# Mutating a nanobody against a PemK/MazF family toxin

The target is a type II toxin-antitoxin system PemK/MazF family toxin from Actinomycetota: MNRGDVYSIILPQNAGHEISGKRFAVILQSDAFLPRSVVIIAPTSQSARPIVLRPQIEIGGDITRVVLDQVRAVSIDRLKDHIGTIEVHEQWAIDDAIRALFGLN

The starting nanobody (VHH): QVQLVESGGGLVQPGGSLRLSCAASGFTVRNYPMYWVRQAPGKGPEWLSHMGPLSGYTKYTDSVKGRFTISRDNAKNTLYLQMNSLKPDDTAVYYCVADIVTDTIRYYWGQGTQVTVSS

Residues are numbered sequentially along each chain, not by an antibody scheme. The nanobody starts out against the target's helical stretch from H89 to A100, a loop carrying P50 and V52, and strand residues Q56 and I63. All structures and binding outcomes here are computed, not measured.

Mutations always refer to the binder. Each variant is compared with the parent, meaning the best design so far, and since mutations arrive together, explanations are inferences.

## D99R/R106Y/Y107L

D99R/R106Y/Y107L is predicted to weaken binding. In CDR3, Y106 still lies against target Q56 and I63, but lacks the arginine's salt bridge to target E90 and hydrogen bond to the Q56 backbone. L107 gives up a hydrogen bond to target H89. Binder R99 forms one there instead, apparently without making up the losses.

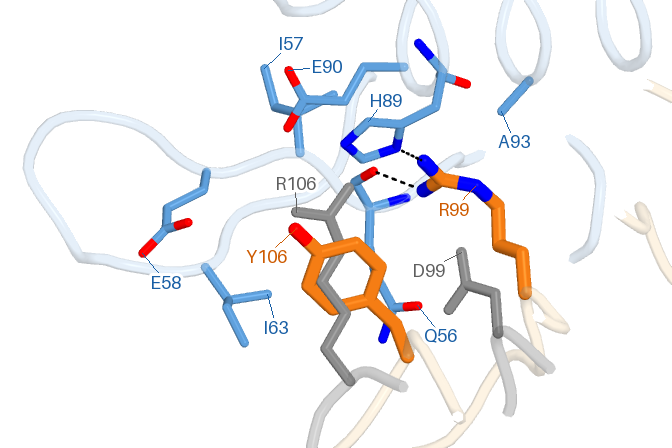
R106Y and D99R near target Q56, H89 and E90, with old side chains gray, new ones orange and target residues blue. Throughout, dashed lines are the polar contacts of just the one model drawn; only those that persist from model to model count as bonds in the text.

## Y35L/S55T/Y107W

Y35L/S55T/Y107W is predicted to weaken binding sharply. In the parent, Y35 (CDR1) and Y107 both meet target H89, while S55 (CDR2) hydrogen-bonds to target D96. The variant has no reliable placement on the target, so its contacts cannot be compared.

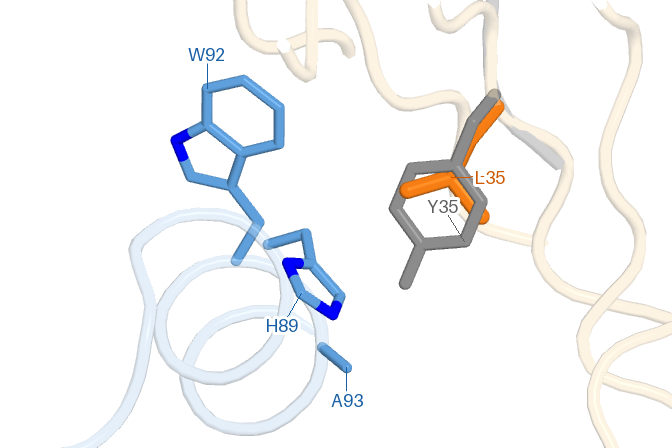
Y35L beside target H89, W92 and A93.

## Y35H/G52K/L54F

A large drop in binding is predicted for Y35H/G52K/L54F. It changes the ring against target H89, puts a long lysine where glycine grazes target D96, and enlarges the CDR2 residue facing target V52 and A100. The modelled pose is too uncertain to single out a cause.

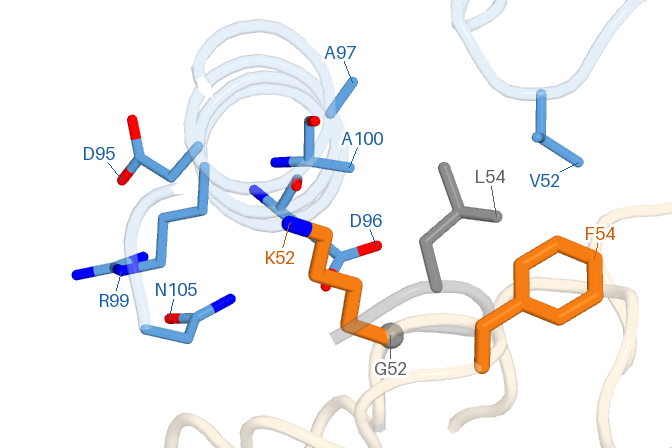
L54F and G52K near target V52, D96 and A100, with the variant laid onto the earlier design's pose.

## Y35F/L54S/Y107N

Y35F/L54S/Y107N is also expected to weaken binding greatly, again without a dependable pose. It removes the hydroxyl from Y35, the ring from Y107 and the hydrophobic side chain from L54. These three poorly placed variants all replace Y35, which makes that position a suspect.

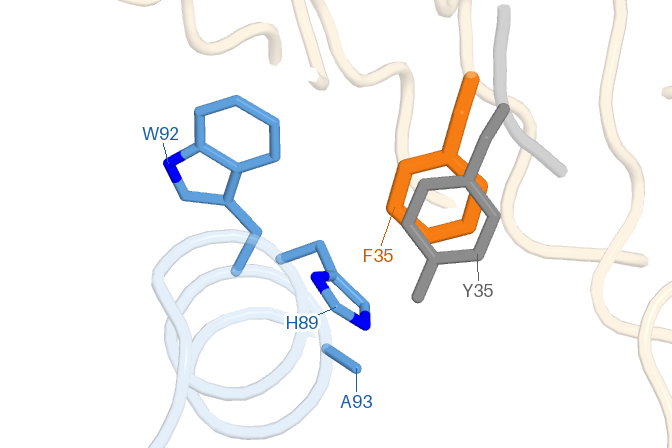
Y35F next to target H89 and W92.

## L54P/V101D/R106K

L54P/V101D/R106K is predicted to weaken binding. Proline loses the leucine's packing against target V52 and A100. K106 keeps a positive charge but only brushes target Q56, and the salt bridge to target E90 disappears. D101 still meets target P50, a nonpolar partner with little to offer a carboxylate.

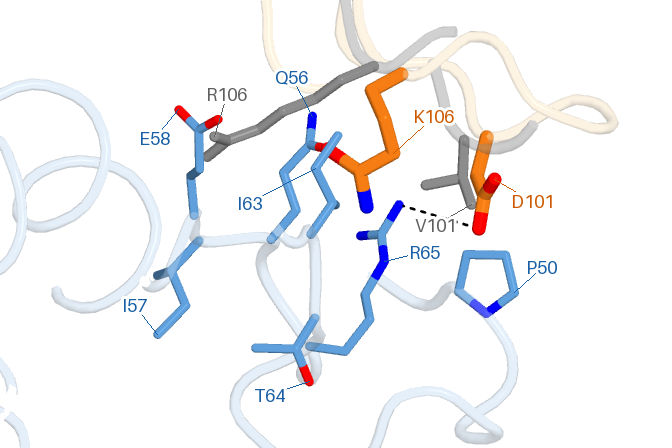
R106K and V101D near target P50, Q56 and I63.

## Y32N/L54F/S55G

Y32N/L54F/S55G is predicted to strengthen binding and becomes the parent. F54 keeps the leucine's contacts with target V52 and A100 and extends to target L53, D96 and A97, plausibly because a broad ring covers this mostly nonpolar patch better. G55 surrenders the hydrogen bond to target D96, while binder Y57 now rests against target D95 and D96. CDR1 position 32 has no lasting contact before or after.

L54F also appeared in Y35H/G52K/L54F, so its companions clearly matter.

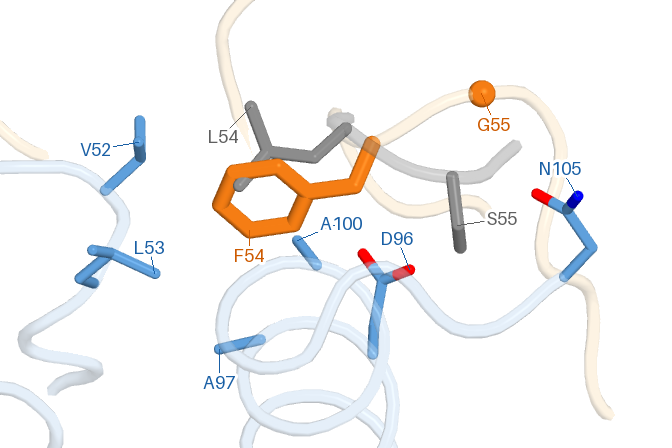
L54F and S55G by target V52, L53, D96, A97 and A100.

## Y57G/I105P/R106S

Predicted binding strengthens with Y57G/I105P/R106S, which is carried forward. S106 drops the salt bridge to target E90 but hydrogen-bonds to target Q56 through both backbone and side chain. P105 settles against target I63, and the backbone of binder D103 bonds to target R65. A small residue beside a rigid proline may let CDR3 fit these strands more closely.

In CDR2, G57 trades the tyrosine's packing for a backbone hydrogen bond to target D96. The gain comes despite F54 losing its helix contacts.

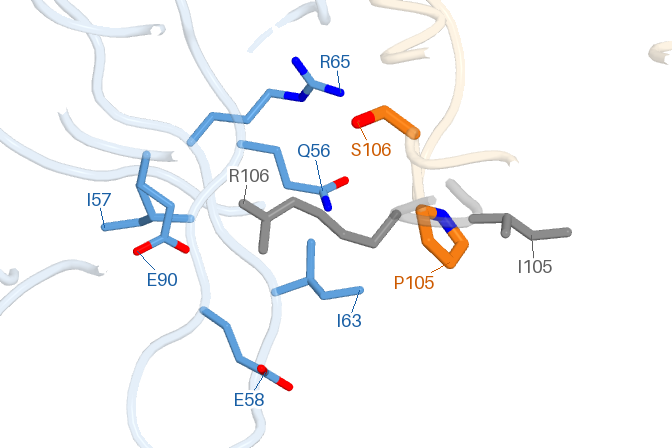
R106S and I105P alongside target Q56, I63, R65 and E90.

## P53A/T102D/T104D

P53A/T102D/T104D is predicted to weaken binding. Binder T104 was hydrogen-bonded to target R65; aspartate makes only glancing contact there, despite the complementary charge. D102 merely grazes target P50 and I51. In CDR2, A53 gains a backbone hydrogen bond to target D96 as G57 loses its own.

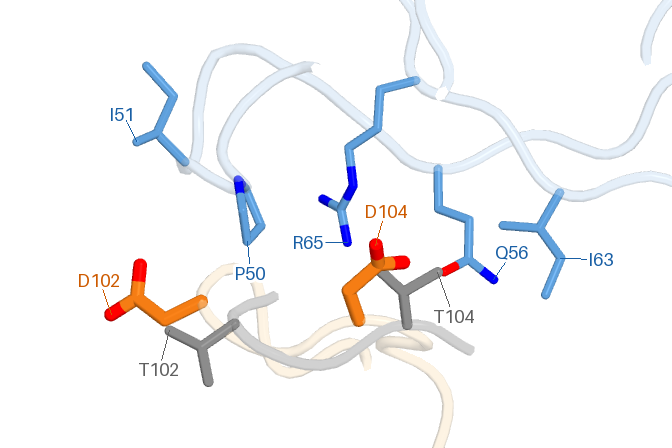
T104D and T102D near target P50, I51 and R65.

## G57F/P105I/S106K

With G57F/P105I/S106K, binding is predicted to weaken substantially. F57 covers target D95, D96 and R99, I105 meets target Q56 and I63, and F54 regains the helix. Polar contacts suffer, though: position 57 loses its bond to target D96, K106 holds target Q56 only through its backbone, and Y35 loses a bond to the target H89 backbone. The added packing apparently cannot replace them.

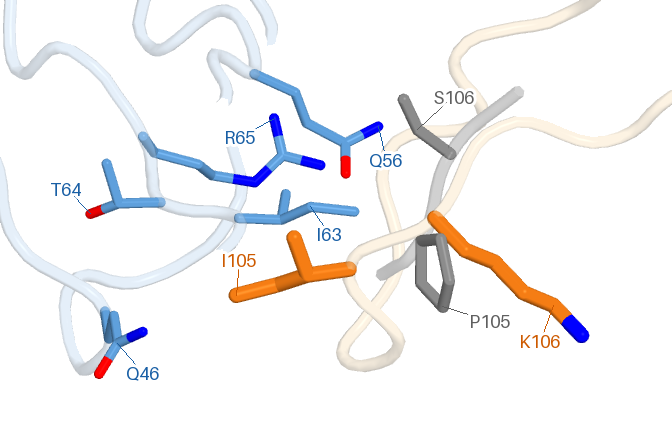
P105I and S106K beside target Q56 and I63.

## H50F/G57R/D103Y

H50F/G57R/D103Y is predicted to strengthen binding, making it the new parent. R57 forms a salt bridge with target D96 and hydrogen-bonds to the backbones of target D96 and L104. Arginine's reach and multiple donors seem to suit this spot, even with the positive target R99 nearby.

In CDR2, F50 keeps the histidine's packing on target W92 and D96 and adds A93, while F54 returns to the helix. Y103 retains the backbone bond to target R65, so the contacts show no clear role for its ring.

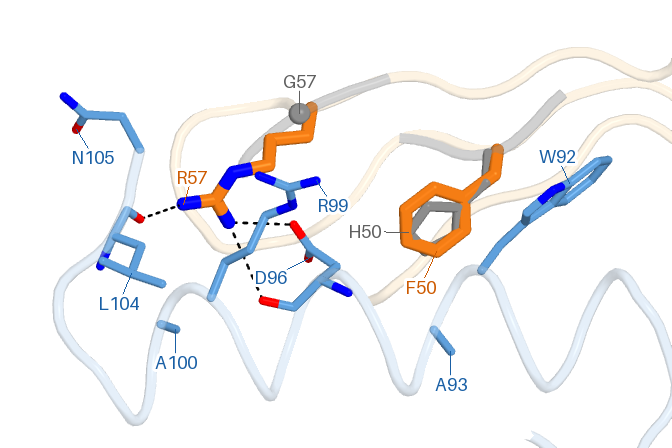
G57R and H50F among target W92, A93, D96, R99 and L104.

## F50G/Y103R/S106T

F50G/Y103R/S106T is expected to weaken binding markedly. Glycine strips away the ring that covered target W92, A93 and D96. T106 has a hydroxyl but does not reproduce the serine's side-chain bond to target Q56. R103 preserves the backbone bond to target R65, while bringing a like charge toward it.

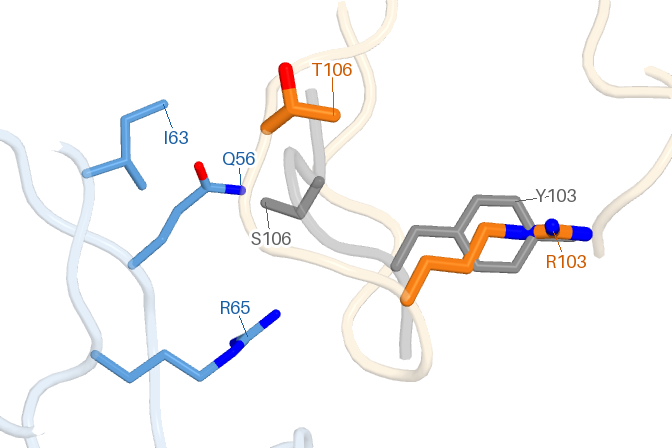
S106T and Y103R near target Q56, I63 and R65.

## P53F/V101D/Y107I

The prediction for P53F/V101D/Y107I is much weaker binding. D101 hydrogen-bonds to the target I51 backbone but loses the valine's packing on target V52 and backbone bond to target R65. I107 leaves target H89 for Q56. F53 takes up target V52, D96 and A97 just as F54 loses them, suggesting that the neighboring rings compete for one patch.

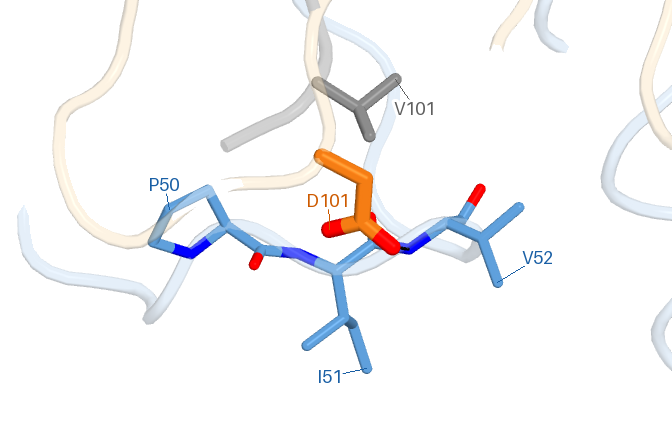
V101D against target P50, I51 and V52.

## F54W/R57Q/Y103V

F54W/R57Q/Y103V is predicted to weaken binding considerably. Tryptophan keeps target V52 but leaves the helix, perhaps being too large to sit as phenylalanine does. Neutral Q57 still bonds to target D96 through its backbone, but loses the salt bridge and the link to target L104. Both V103 and V101 lack the parent's backbone bonds to target R65.

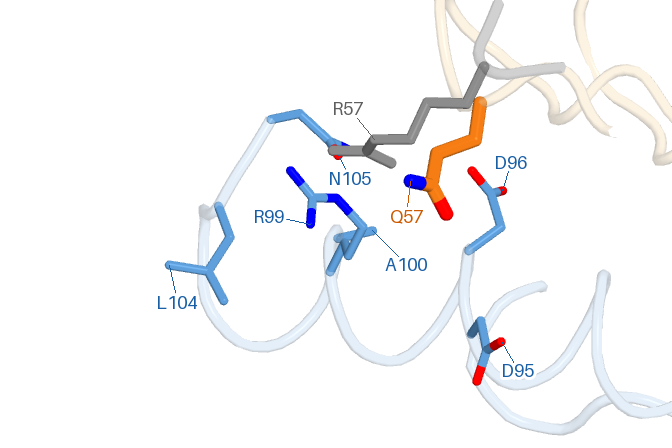
R57Q near target D96, R99 and L104.

## Y35F/G52R/T102P

A steep loss of binding is predicted for Y35F/G52R/T102P. F35 still sits against target H89 and W92 but has no hydroxyl to bond with the H89 backbone. R52 adds a salt bridge to target D96 and P102 meets target P50, yet F54 loses target V52, D96 and A97. A long side chain at binder position 52 may disturb how CDR2 sits.

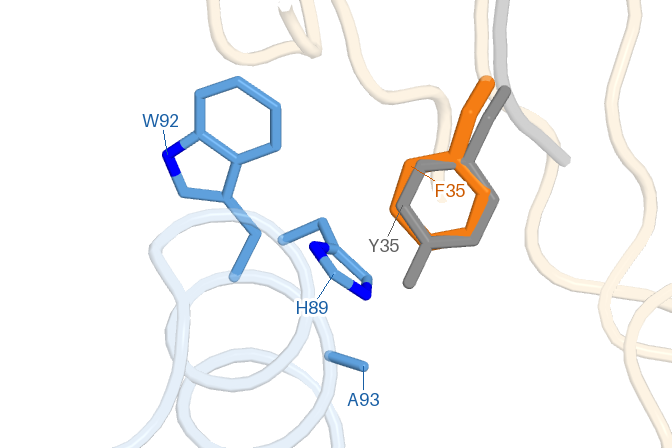
Y35F by target H89, W92 and A93.

## F54S/Y103S/T104I

F54S/Y103S/T104I is predicted to weaken binding. Small, polar S54 abandons the patch around target V52, A97 and A100. I104 has no hydroxyl to bond with target R65, and S103 loses its backbone bond to the same residue, so both CDR2 and CDR3 give up contacts.

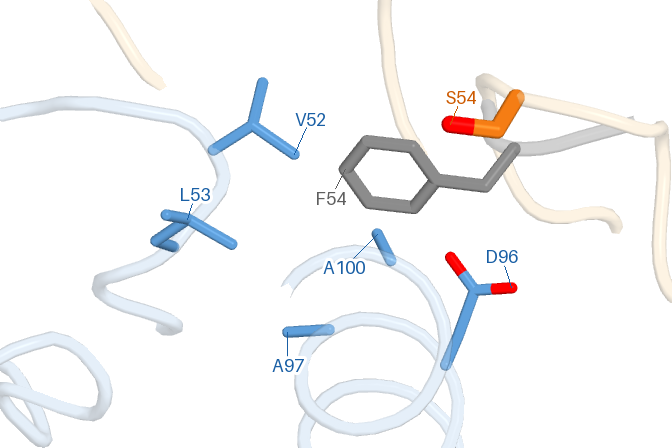
F54S facing target V52, A97 and A100.

## F50H/F54L/S106K

F50H/F54L/S106K is predicted to weaken binding heavily. It restores two starting residues: H50 keeps target W92 and D96 but misses A93, and L54 now finds no stable contact. K106 again lacks the side-chain bond to target Q56. Binder Y35 and R57 each lose a hydrogen bond to the helix backbone, hinting at a wider shift.

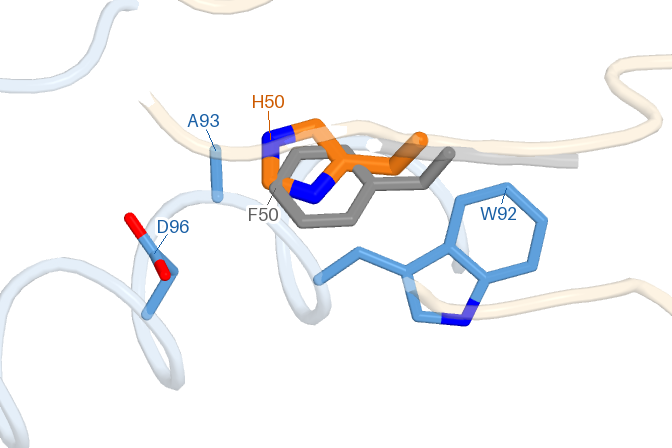
F50H beside target W92, A93 and D96.

## F50H/F54L/Y103E

Predicted binding is also far weaker with F50H/F54L/Y103E. H50 and L54 shed the same contacts, and E103 loses touch with target R65 despite their opposite charges. Since S106 is intact here, the shared pair of reversions is the likeliest cause, though neither is tested alone.

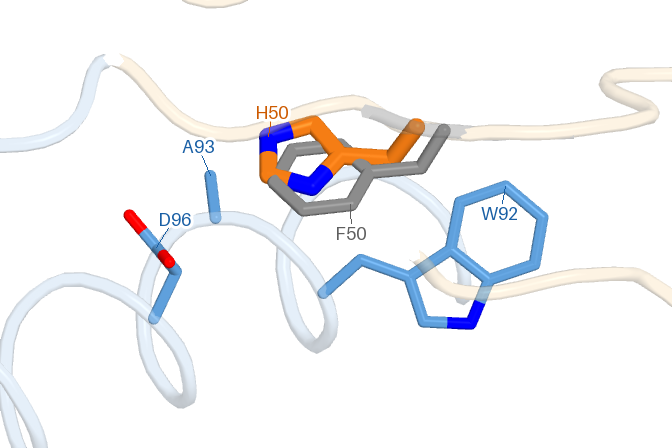
F50H with target W92, A93 and D96.

## What this target wants from a binder

The best design is the parent produced by H50F/G57R/D103Y: QVQLVESGGGLVQPGGSLRLSCAASGFTVRNNPMYWVRQAPGKGPEWLSFMGPFGGRTKYTDSVKGRFTISRDNAKNTLYLQMNSLKPDDTAVYYCVADIVTYTPSYYWGQGTQVTVSS

Relative to the start it carries Y32N/H50F/L54F/S55G/Y57R/D103Y/I105P/R106S. It is predicted to bind far more strongly, with a confidently modelled interface.

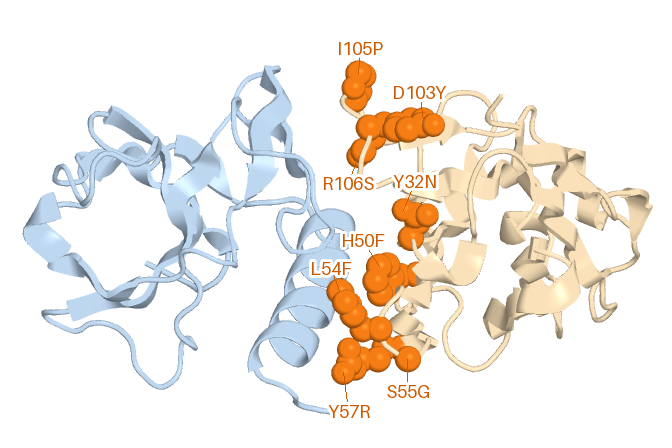
The whole final complex, with the target pale blue, the binder pale orange and side chains that differ from the start as orange spheres.

Along the helix, the predictions favor phenylalanine at binder position 50, over target W92 and A93, and at 54, between target V52 and A100. They favor arginine at 57 to pair with target D96, and tyrosine at 35, whose hydroxyl reaches the target H89 backbone. Binder Y107 and framework W47 also pack against that histidine.

In CDR3, they favor compact side chains at several positions: valine at 101 against target I51 and V52, threonine at 104 for target R65, and serine at 106 for target Q56, next to P105. Position 103 holds R65 through its backbone, so its side-chain preference is less clear.

The predictions argue against replacing Y35 or the two phenylalanines, adding bulk at binder positions 52 and 53, and introducing acidic residues at 101 through 104. These preferences come from combined mutations, but the pattern recurs: a new contact tends not to help when established packing and hydrogen bonds on the helix or strands are lost with it.